The surface this binder covers is a strip of β-strand flanked by loops. In the middle, Leu4, Phe6, Phe41 and Trp122 form a greasy patch, with Lys133, Thr134 and Phe135 running alongside. One loop, Phe80 to Glu85, mixes oily and acidic residues; another, Gly128 to His131, sits at the far edge. The target is the threonyl-tRNA synthetase editing domain-containing protein from Gammaproteobacteria.

The binder is an 85-residue minibinder that lays two helices across this surface. Helix 1 uses Met10, Leu14 and Leu17 against the target's Leu83, Lys133 and Phe135. Helix 2 sets Leu47 into the greasy patch and His36 against the target's His129 and Pro130.

Every structure and every verdict on binding here is computed; none comes from an experiment. Each mutant is compared with the incumbent, the best design so far, which is at first the starting design.

Target: MKLLVFHAKSFRFEPEKRSSELGPEAPPPGSSEITDALVAFVHCEPRDANRRDAVIKQAVKYFEWLSRKRELSKFLLHSFAHLDEERAPPEVALDLLGTLAEQLRGKGFEVLETPFGWSLSWTLATPGHPHAKTFKVL

Starting binder: GAKEQMPPNMRYALQVLQEIQEATERGEDKLTDADHARFSALLQRILSLAGLQDEMPPAELSRESEAAWRDLEAHAEFVRRKQAQ

Computed backbone of the complex, before any changes:
Amino acid sequence: MKLLVFHAKSFRFEPEKRSSELGPEAPPPGSSEITDALVAFVHCEPRDANRRDAVIKQAVKYFEWLSRKRELSKFLLHSFAHLDEERAPPEVALDLLGTLAEQLRGKGFEVLETPFGWSLSWTLATPGHPHAKTFKVL
Amino acid sequence: GAKEQMPPNMRYALQVLQEIQEATERGEDKLTDADHARFSALLQRILSLAGLQDEMPPAELSRESEAAWRDLEAHAEFVRRKQAQ
């Protein structure tokens, strides 16, 4: 699992086009903007299918560490299969993202998810400091 | 084409990001806030274009992607060299 995480002063998105049959026929109702949050572009990898519980546990620990270090308690998770050549099957990605969101919510974090299987337009405002972006390979 | 095969170029930029991130954690960051902001902006441009691959005409997406990848690669090389000084 590859995680590209931004400190977002703001992140706004609009669903543009349904890109997978696993996506809802209409985008689910909900917030299309979050402020003062950790916005994660999450690339699920083929090997994650064989280590599901381990990679979720590692991701939760990493997000908890980021939350403490950045003093941010809100997350947005966006499934984004373009950080490498190979990607997990969509069903695996859907399950990993959903479970990750559930476990983070269970720890008391506010978690928003972009609609799975939809292409987005989005804008992201980040501060200019060294800690505004991080990349992690799990 | 080769210009639209993004993973190797993305992998390079993300590797440079990890090197800079590690240097920052050691208190050895030699980049300005402007250097970091430009790196973030170029990454966001690539992420946006990568998410639109199925929505734009291939020729238009190809030209815009080539410029964006060139700019990201050039800046990644610049910050890597600056950090190594």

### Q5L/T24E/D33E

Hey, Q5L/T24E/D33E: good idea or bad idea for binding? Neither, really; predicted binding holds steady, and the incumbent stays. These helix 1 and helix 2 positions lie at the rim. Gln5 only brushes the target's Glu85, and Leu5 loses even that. Glu24 still rests on the target's Pro130, as Thr24 did, while Glu33 has a looser hold on Gly128 than Asp33. Small changes in weak edge contacts plausibly cost little.

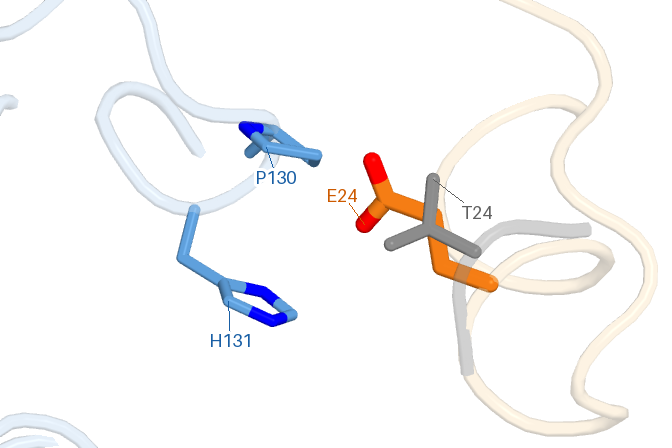
T24E beside the target's Pro130 and His131, with the old side chain gray, the new one orange and the target blue. In every panel, a dashed line is a polar contact in that particular model; the description keeps to bonds found in a majority of the models.

### A37S

Does A37S leave binding intact? Yes, the prediction is essentially untouched, so the starting design remains the incumbent. Residue 37, on helix 2, grazes the target's Gly128 as alanine and does the same as serine. The edit adds one small polar group at a spot with little contact, which probably explains the quiet result. Nearby, the binder's Leu43 shifts from the target's Lys133 toward Leu4 and Phe6.

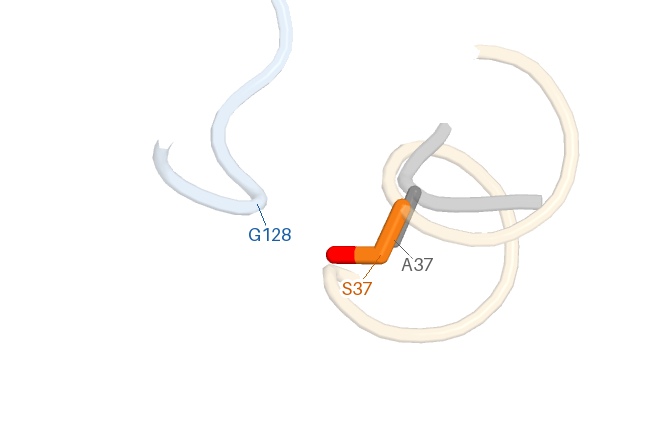
A37S near the target's Gly128.

### L14I/L17F/L43Y

Can I order L14I/L17F/L43Y without worrying about losing binding? No, binding likely drops, and the incumbent is kept. Ile14 loses the target's Leu4 but keeps Leu83 and Phe135. Phe17 reaches more of the target than Leu17 did, adding Leu4 and Thr134 to Lys133 and Phe135. Tyr43 trades Lys133 for Leu4. Binder residues His36 and Ser40 both lose hydrogen bonds to Lys133, so the larger rings may disturb their neighbors. The three edits can't be separated.

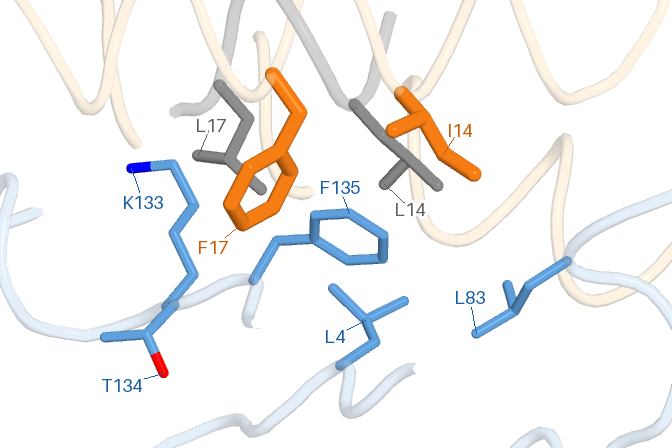
L14I and L17F with the target's Leu4, Leu83, Lys133, Thr134 and Phe135.

### M10Q/L17M/E55Q

Does M10Q/L17M/E55Q leave the binding affinity of the binder intact? No, predicted affinity drops sharply; the starting design stands. On helix 1, Met10 packs against the target's Leu83, whereas Gln10 finds no lasting partner, perhaps because a polar side chain suits that oily neighbor poorly. Met17 actually touches more of the target than Leu17. At the end of helix 2, Gln55 swaps a hydrogen bond to Ser119 for one to Glu16. Which edit does most harm is unresolved.

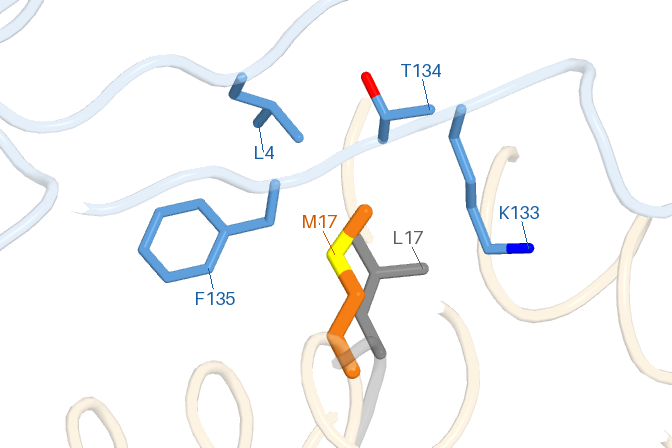
L17M with the target's Leu4, Lys133, Thr134 and Phe135.

### M10Y

What happens to binding if we go with M10Y? It gets weaker, by prediction, and the incumbent doesn't change. This time residue 10 is altered alone. Tyr10 still packs on the target's Leu83, just as Met10 did, so the local contact doesn't account for the loss. Tyrosine is bulkier and more rigid than methionine, and may simply settle less well here. Farther off, the binder's Glu55 loses its hydrogen bond to Ser119.

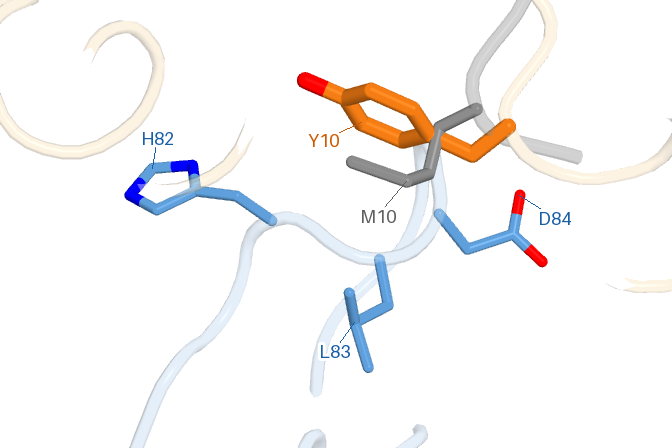
M10Y with the target's His82, Leu83 and Asp84.

### R11Y/H36Y/F39M

How should the R11Y/H36Y/F39M mutant be ranked against the incumbent in binding the target? Well below it, the model predicts, so nothing is carried forward. Arg11 on helix 1 forms a salt bridge with the target's Asp84; Tyr11 has no charge to offer and makes no steady contact. On helix 2, Tyr36 keeps His36's contacts with His129, Pro130 and Lys133, and Met39 still covers Lys133. The lost charge pair is a reasonable suspect, but the edits came together.

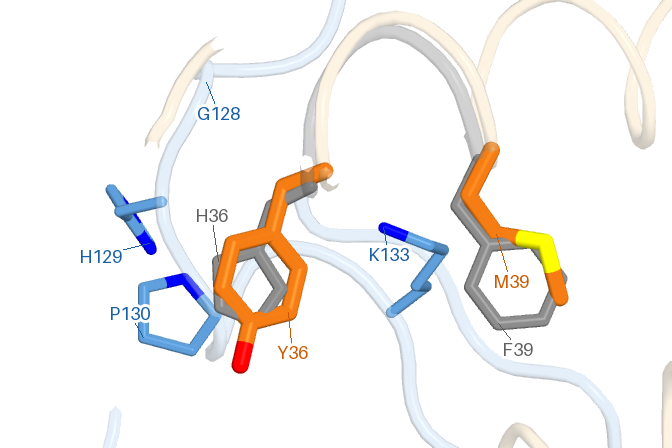
H36Y and F39M with the target's Gly128, His129, Pro130 and Lys133.

### H36L/F39T/D54T

Hey, H36L/F39T/D54T: good idea or bad idea for binding? Bad idea; predicted binding drops steeply, and the starting design remains in place. Leu36 still packs on the target's His129 and Pro130 and adds Gly128, but the backbone hydrogen bond from residue 36 to Lys133 disappears. Thr39 stays on Lys133, though it offers a smaller surface than Phe39. Asp54 only grazed Lys17, and Thr54 doesn't hold it. The shrinkage at 39 may contribute; the bundle can't prove it.

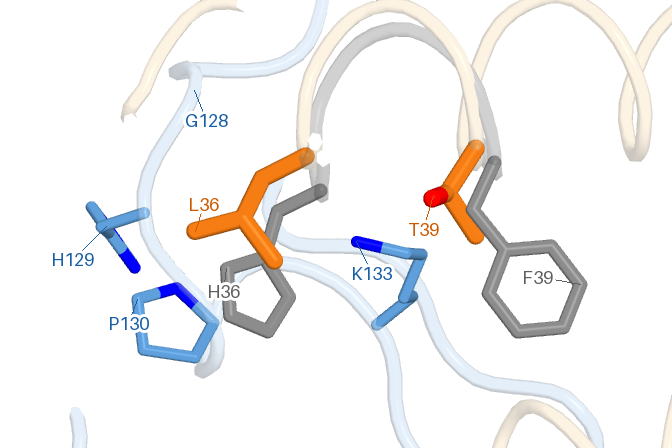
H36L and F39T with the target's Gly128, His129, Pro130 and Lys133.

### A37W/F39V/L43E

Does A37W/F39V/L43E leave binding intact? No, it badly impairs predicted binding, and the incumbent holds. Contacts are gained as well as lost: Trp37 spreads over the target's Gly128, His129 and Pro130, and Glu43 packs on Leu4, Lys133 and Thr134 while hydrogen-bonding to the backbone of Thr134 and Phe135. But Val39 loses Lys133, and the binder's Gln21 is displaced from Thr134 and Phe135. Perhaps the bulky tryptophan forces a shift; the contacts alone don't settle it.

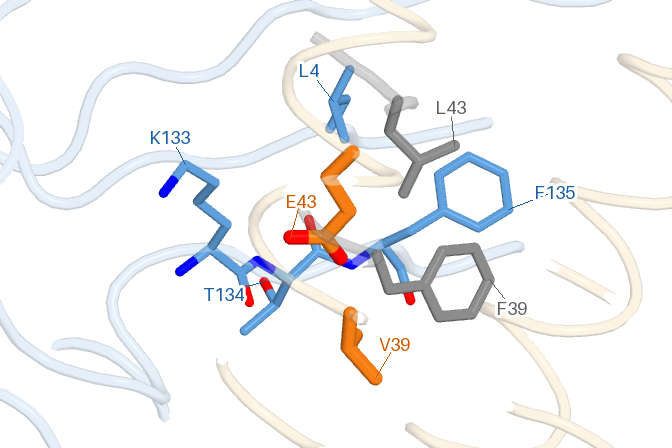
L43E and F39V with the target's Leu4, Lys133, Thr134 and Phe135, the old binder laid onto the new pose.

### E25K

Can I order E25K without worrying about losing binding? Yes, binding should hold steady, though the starting design remains the incumbent. Glu25, on the outer part of helix 1, only brushes the target's Trp65 and Lys69. Lys25 makes no steady contact at all. Reversing the charge matters little in the prediction, plausibly because so little rested on this residue.

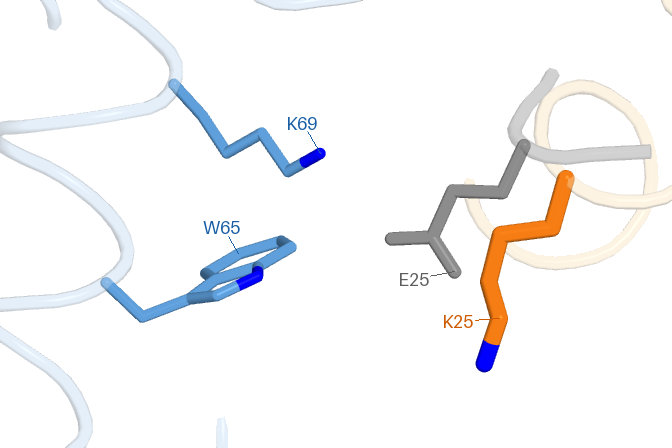
E25K near the target's Trp65 and Lys69.

### D54G

Does D54G leave the binding affinity of the binder intact? Yes, predicted affinity is intact, and the incumbent is unchanged. Asp54 sits late in helix 2 and just grazes the target's Lys17; Gly54 does much the same. Removing the side chain, charge included, takes away no firm contact, which fits the flat result.

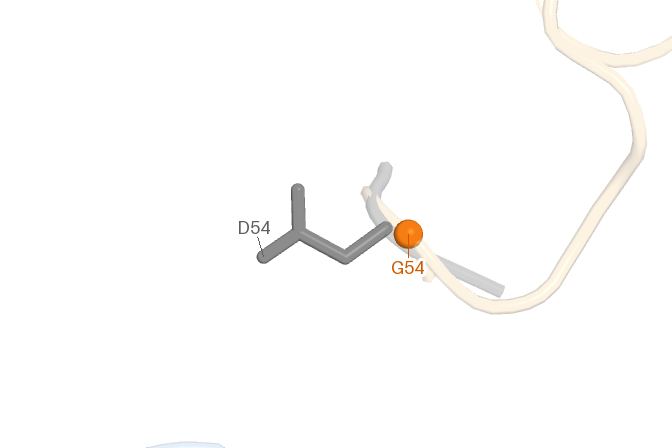
D54G, with no target residue close enough to be drawn.

### Q53M

What happens to binding if we go with Q53M? Nothing really; it's predicted to be roughly unchanged, and the starting design continues. Gln53, near the end of helix 2, lightly touches the target's His82. Met53 has no steady contact there. The weak touch it replaces was probably worth little.

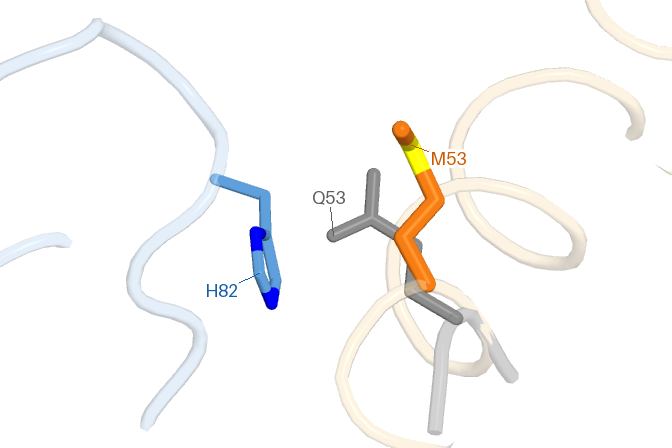
Q53M near the target's His82.

### Q18R

How should the Q18R mutant be ranked against the incumbent in binding the target? Above it, by prediction, so Q18R is carried forward and its design becomes the new incumbent. Curiously, Gln18 on helix 1 packs on the target's Phe135, while Arg18 shows no steady contact of its own. Elsewhere the binder's Leu43 moves from Lys133 onto Leu4 and Phe6, and Gln53 gains a hydrogen bond to His82. Those shifts may help, but the contacts don't fully explain the gain.

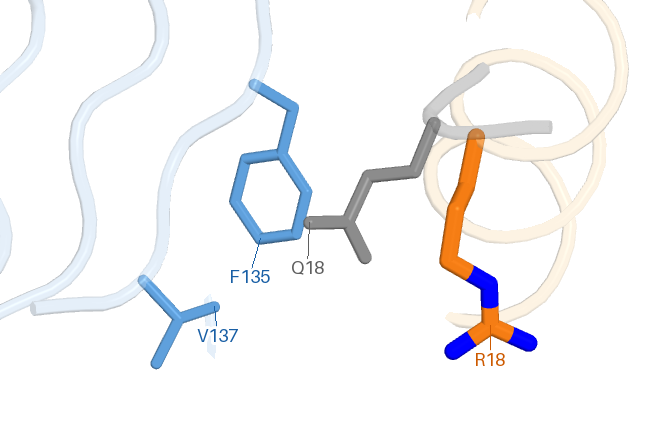
Q18R with the target's Phe135 and Val137.

### D33E

Hey, D33E: good idea or bad idea for binding? Bad idea; predicted binding drops, and the Q18R design stays the incumbent. Asp33, at the start of helix 2, packs on the target's Gly128, and so does Glu33. The charge is the same and only the length grows, so the extra reach may fit less comfortably. The doubt is real, though: the same edit sat harmlessly in the first mutant. Here Gln53 also loses its hydrogen bond to His82.

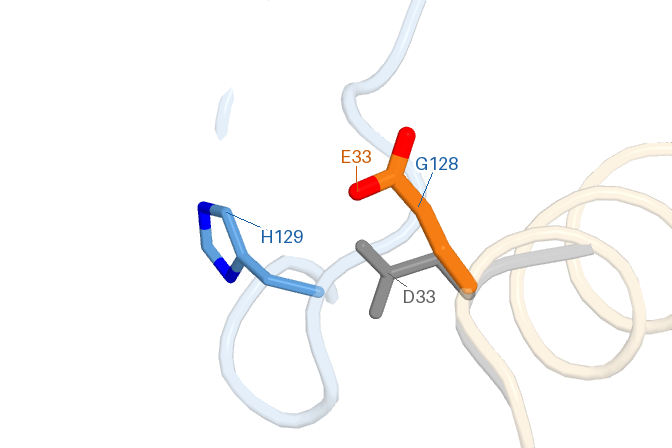
D33E with the target's Gly128 and His129.

### E4S/Q21D/A50G

Does E4S/Q21D/A50G leave binding intact? No, it impairs predicted binding, and the incumbent is kept. Yet Ser4 gains hydrogen bonds to the target's Ala81, His82 and Glu85, where Glu4 merely brushed Glu85. Asp21 keeps Thr134 and the backbone of Phe135 but no longer packs on Phe135's side. Gly50 swaps Ala50's packing on His82 for a backbone hydrogen bond. Ser40 lets go of Lys133. More hydrogen bonds evidently don't guarantee a better prediction, and no single edit can be blamed.

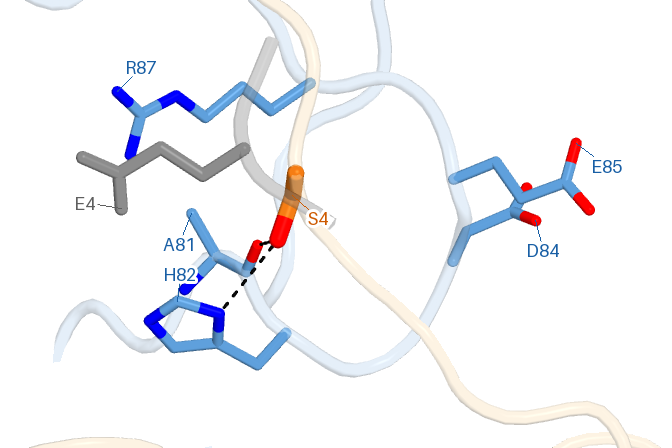
E4S with the target's Ala81, His82, Asp84, Glu85 and Arg87.

### K3S/M10F/H36F

Can I order K3S/M10F/H36F without worrying about losing binding? No, binding likely drops a great deal; the Q18R design remains. Residue 3 has no steady contact before or after. Phe10 keeps the target's Leu83 and adds His82. Phe36 retains Pro130 and packs on Lys133, but loses His129 and the backbone hydrogen bond to Lys133. Phenylalanine lacks histidine's polar ring atoms, which may matter beside this mixed surface, though M10F could share the blame.

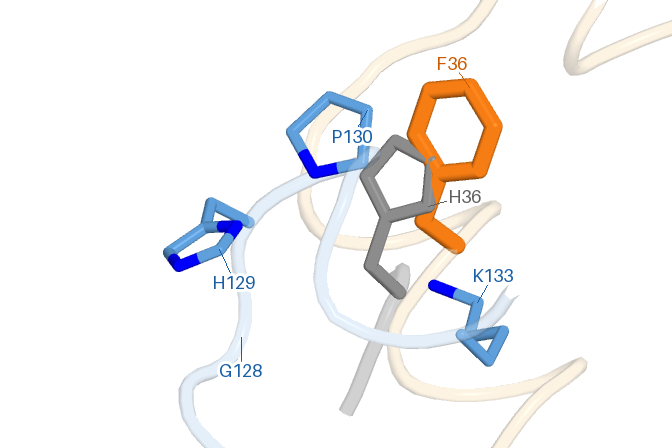
H36F with the target's Gly128, His129, Pro130 and Lys133.

### K3N/R11Y/Q53T

Does K3N/R11Y/Q53T leave the binding affinity of the binder intact? No, predicted affinity drops heavily, and nothing is carried forward. Asn3, like Lys3, touches nothing steadily. Arg11 now only brushes the target's Glu85, and Tyr11 loses that contact. Thr53, shorter than Gln53, gives up the hydrogen bond to His82. Losing a positive charge beside acidic Glu85 is a plausible cost, but again the edits are bundled.

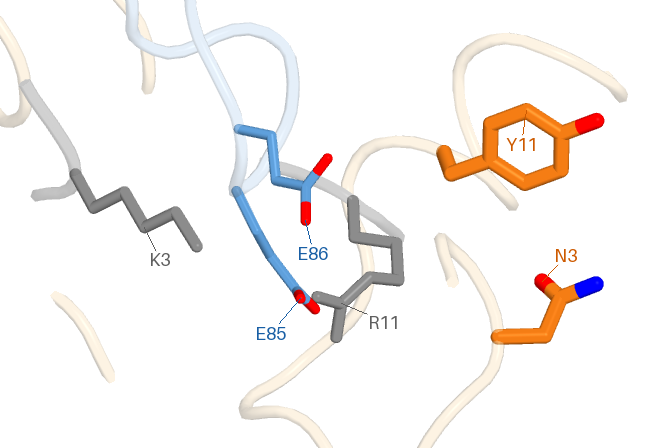
K3N and R11Y with the target's Glu85 and Glu86.

### A2F/Q21D/L47W

What happens to binding if we go with A2F/Q21D/L47W? It gets much weaker, according to the model, so the incumbent stays. Phe2 newly packs on the target's Phe80. Trp47 keeps all of Leu47's partners in the greasy patch and adds Leu83 and Leu124. Still, the binder's Leu43 loses Leu4 and Gln44 loses Trp122, so the much larger tryptophan may crowd its neighbors. Asp21 holds on to Thr134 and the Phe135 backbone.

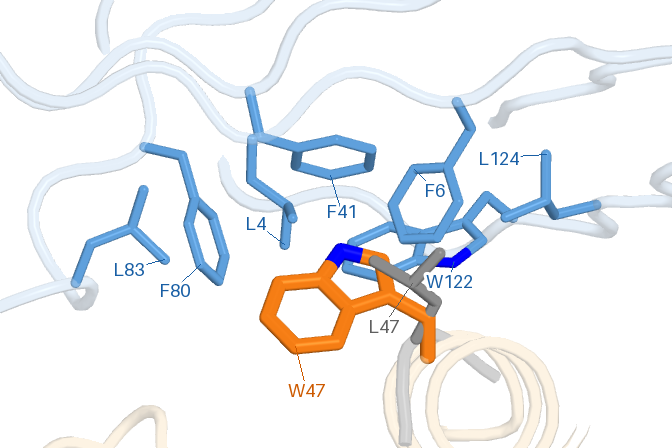
L47W with the target's Leu4, Phe6, Phe41, Phe80, Leu83, Trp122 and Leu124, the old binder laid onto the new pose.

### P7M/P8E/I20Q

How should the P7M/P8E/I20Q mutant be ranked against the incumbent in binding the target? Above it, the prediction says, so all three edits join Q18R in a new incumbent. Pro7 had no steady contact; Met7, near the start of helix 1, packs on the target's Asp84 and Glu85. Residues 8 and 20 make no steady contact before or after. The new methionine contact is the visible change, but the other two edits may help in ways the contacts don't show.

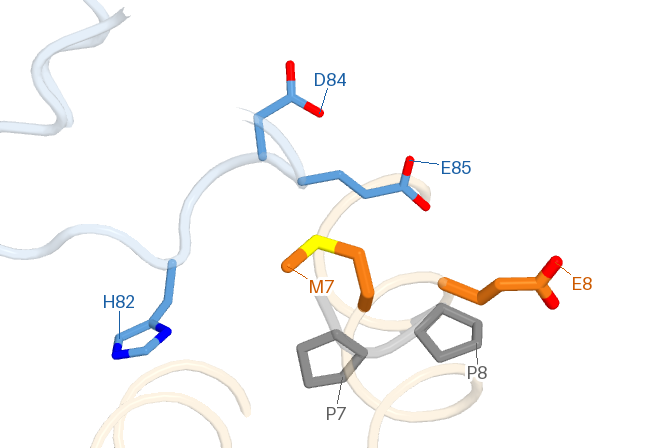
P7M and P8E with the target's His82, Asp84 and Glu85.

### M7Y/M10H/L17D

Hey, M7Y/M10H/L17D: good idea or bad idea for binding? Bad idea; predicted binding drops sharply, and the incumbent is retained. Tyr7 keeps Met7's contacts and adds His82 and Arg87. His10 still packs on Leu83 and bonds to the backbone of His82. Asp17 forms a salt bridge with the target's Lys133 but abandons Phe135. Trading an oily side chain for a charged one beside Phe135 may be the costly step, though the bundle leaves that open.

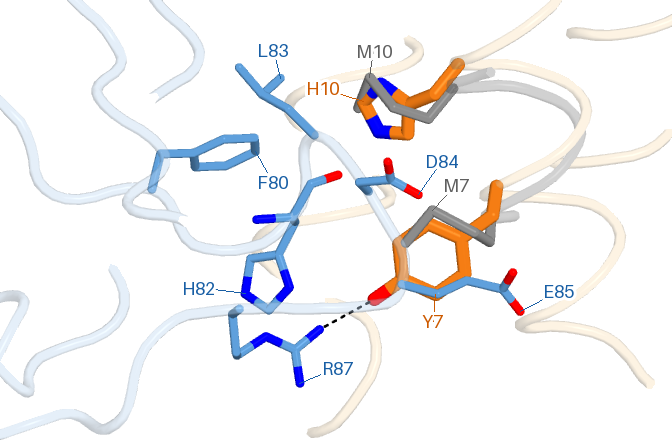
M7Y and M10H with the target's Phe80, His82, Leu83, Asp84, Glu85 and Arg87.

### The final design

The overall best is the starting design plus Q18R and P7M/P8E/I20Q, predicted to bind far better than the start. Whether it truly binds is unknown.

Final binder: GAKEQMMENMRYALQVLREQQEATERGEDKLTDADHARFSALLQRILSLAGLQDEMPPAELSRESEAAWRDLEAHAEFVRRKQAQ

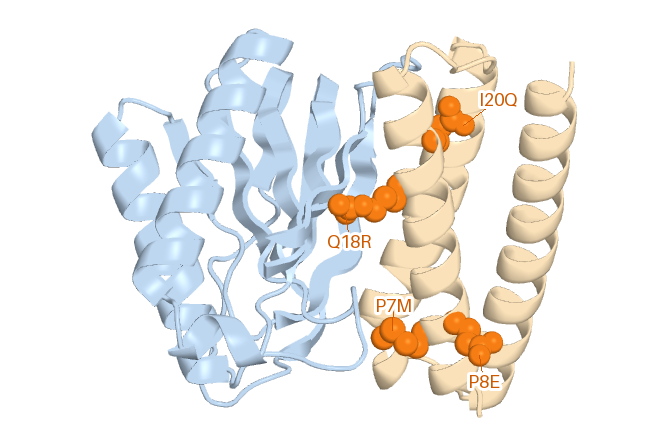
The whole final complex, target pale blue and binder pale orange, with the side chains that differ from the start as orange spheres.

### What this target wants from a binder

The predictions favor an oily core with polar and charged residues around it. On helix 1, methionine at 10 is the best supported choice: tyrosine alone weakens the prediction, and mutants carrying glutamine, phenylalanine or histidine there also fall. Leucine at 14 and 17 suits Leu83 and Phe135 on the target. On helix 2, leucine at 47 fills the greasy patch, and leucine at 43 borders it. Larger or charged replacements at these leucines appear only in losing bundles, so the warning is sensible but not isolated.

Around that core, keep arginine at 11 near the target's acidic Asp84 and Glu85, histidine at 36 by His129 and Pro130, and phenylalanine at 39 over Lys133. Their replacements also fail only in company. Arginine at 18 is favored on its own, while methionine at 7 is favored only together with its two partners. Aspartate at 33 looks safer than glutamate, with mixed evidence.

Positions 25, 37 and 54 tolerate some small or polar edits, so they are poor places to seek large gains. Above all, avoid judging an edit by the contacts it adds: several mutants here touch more of the target and are still predicted to bind worse.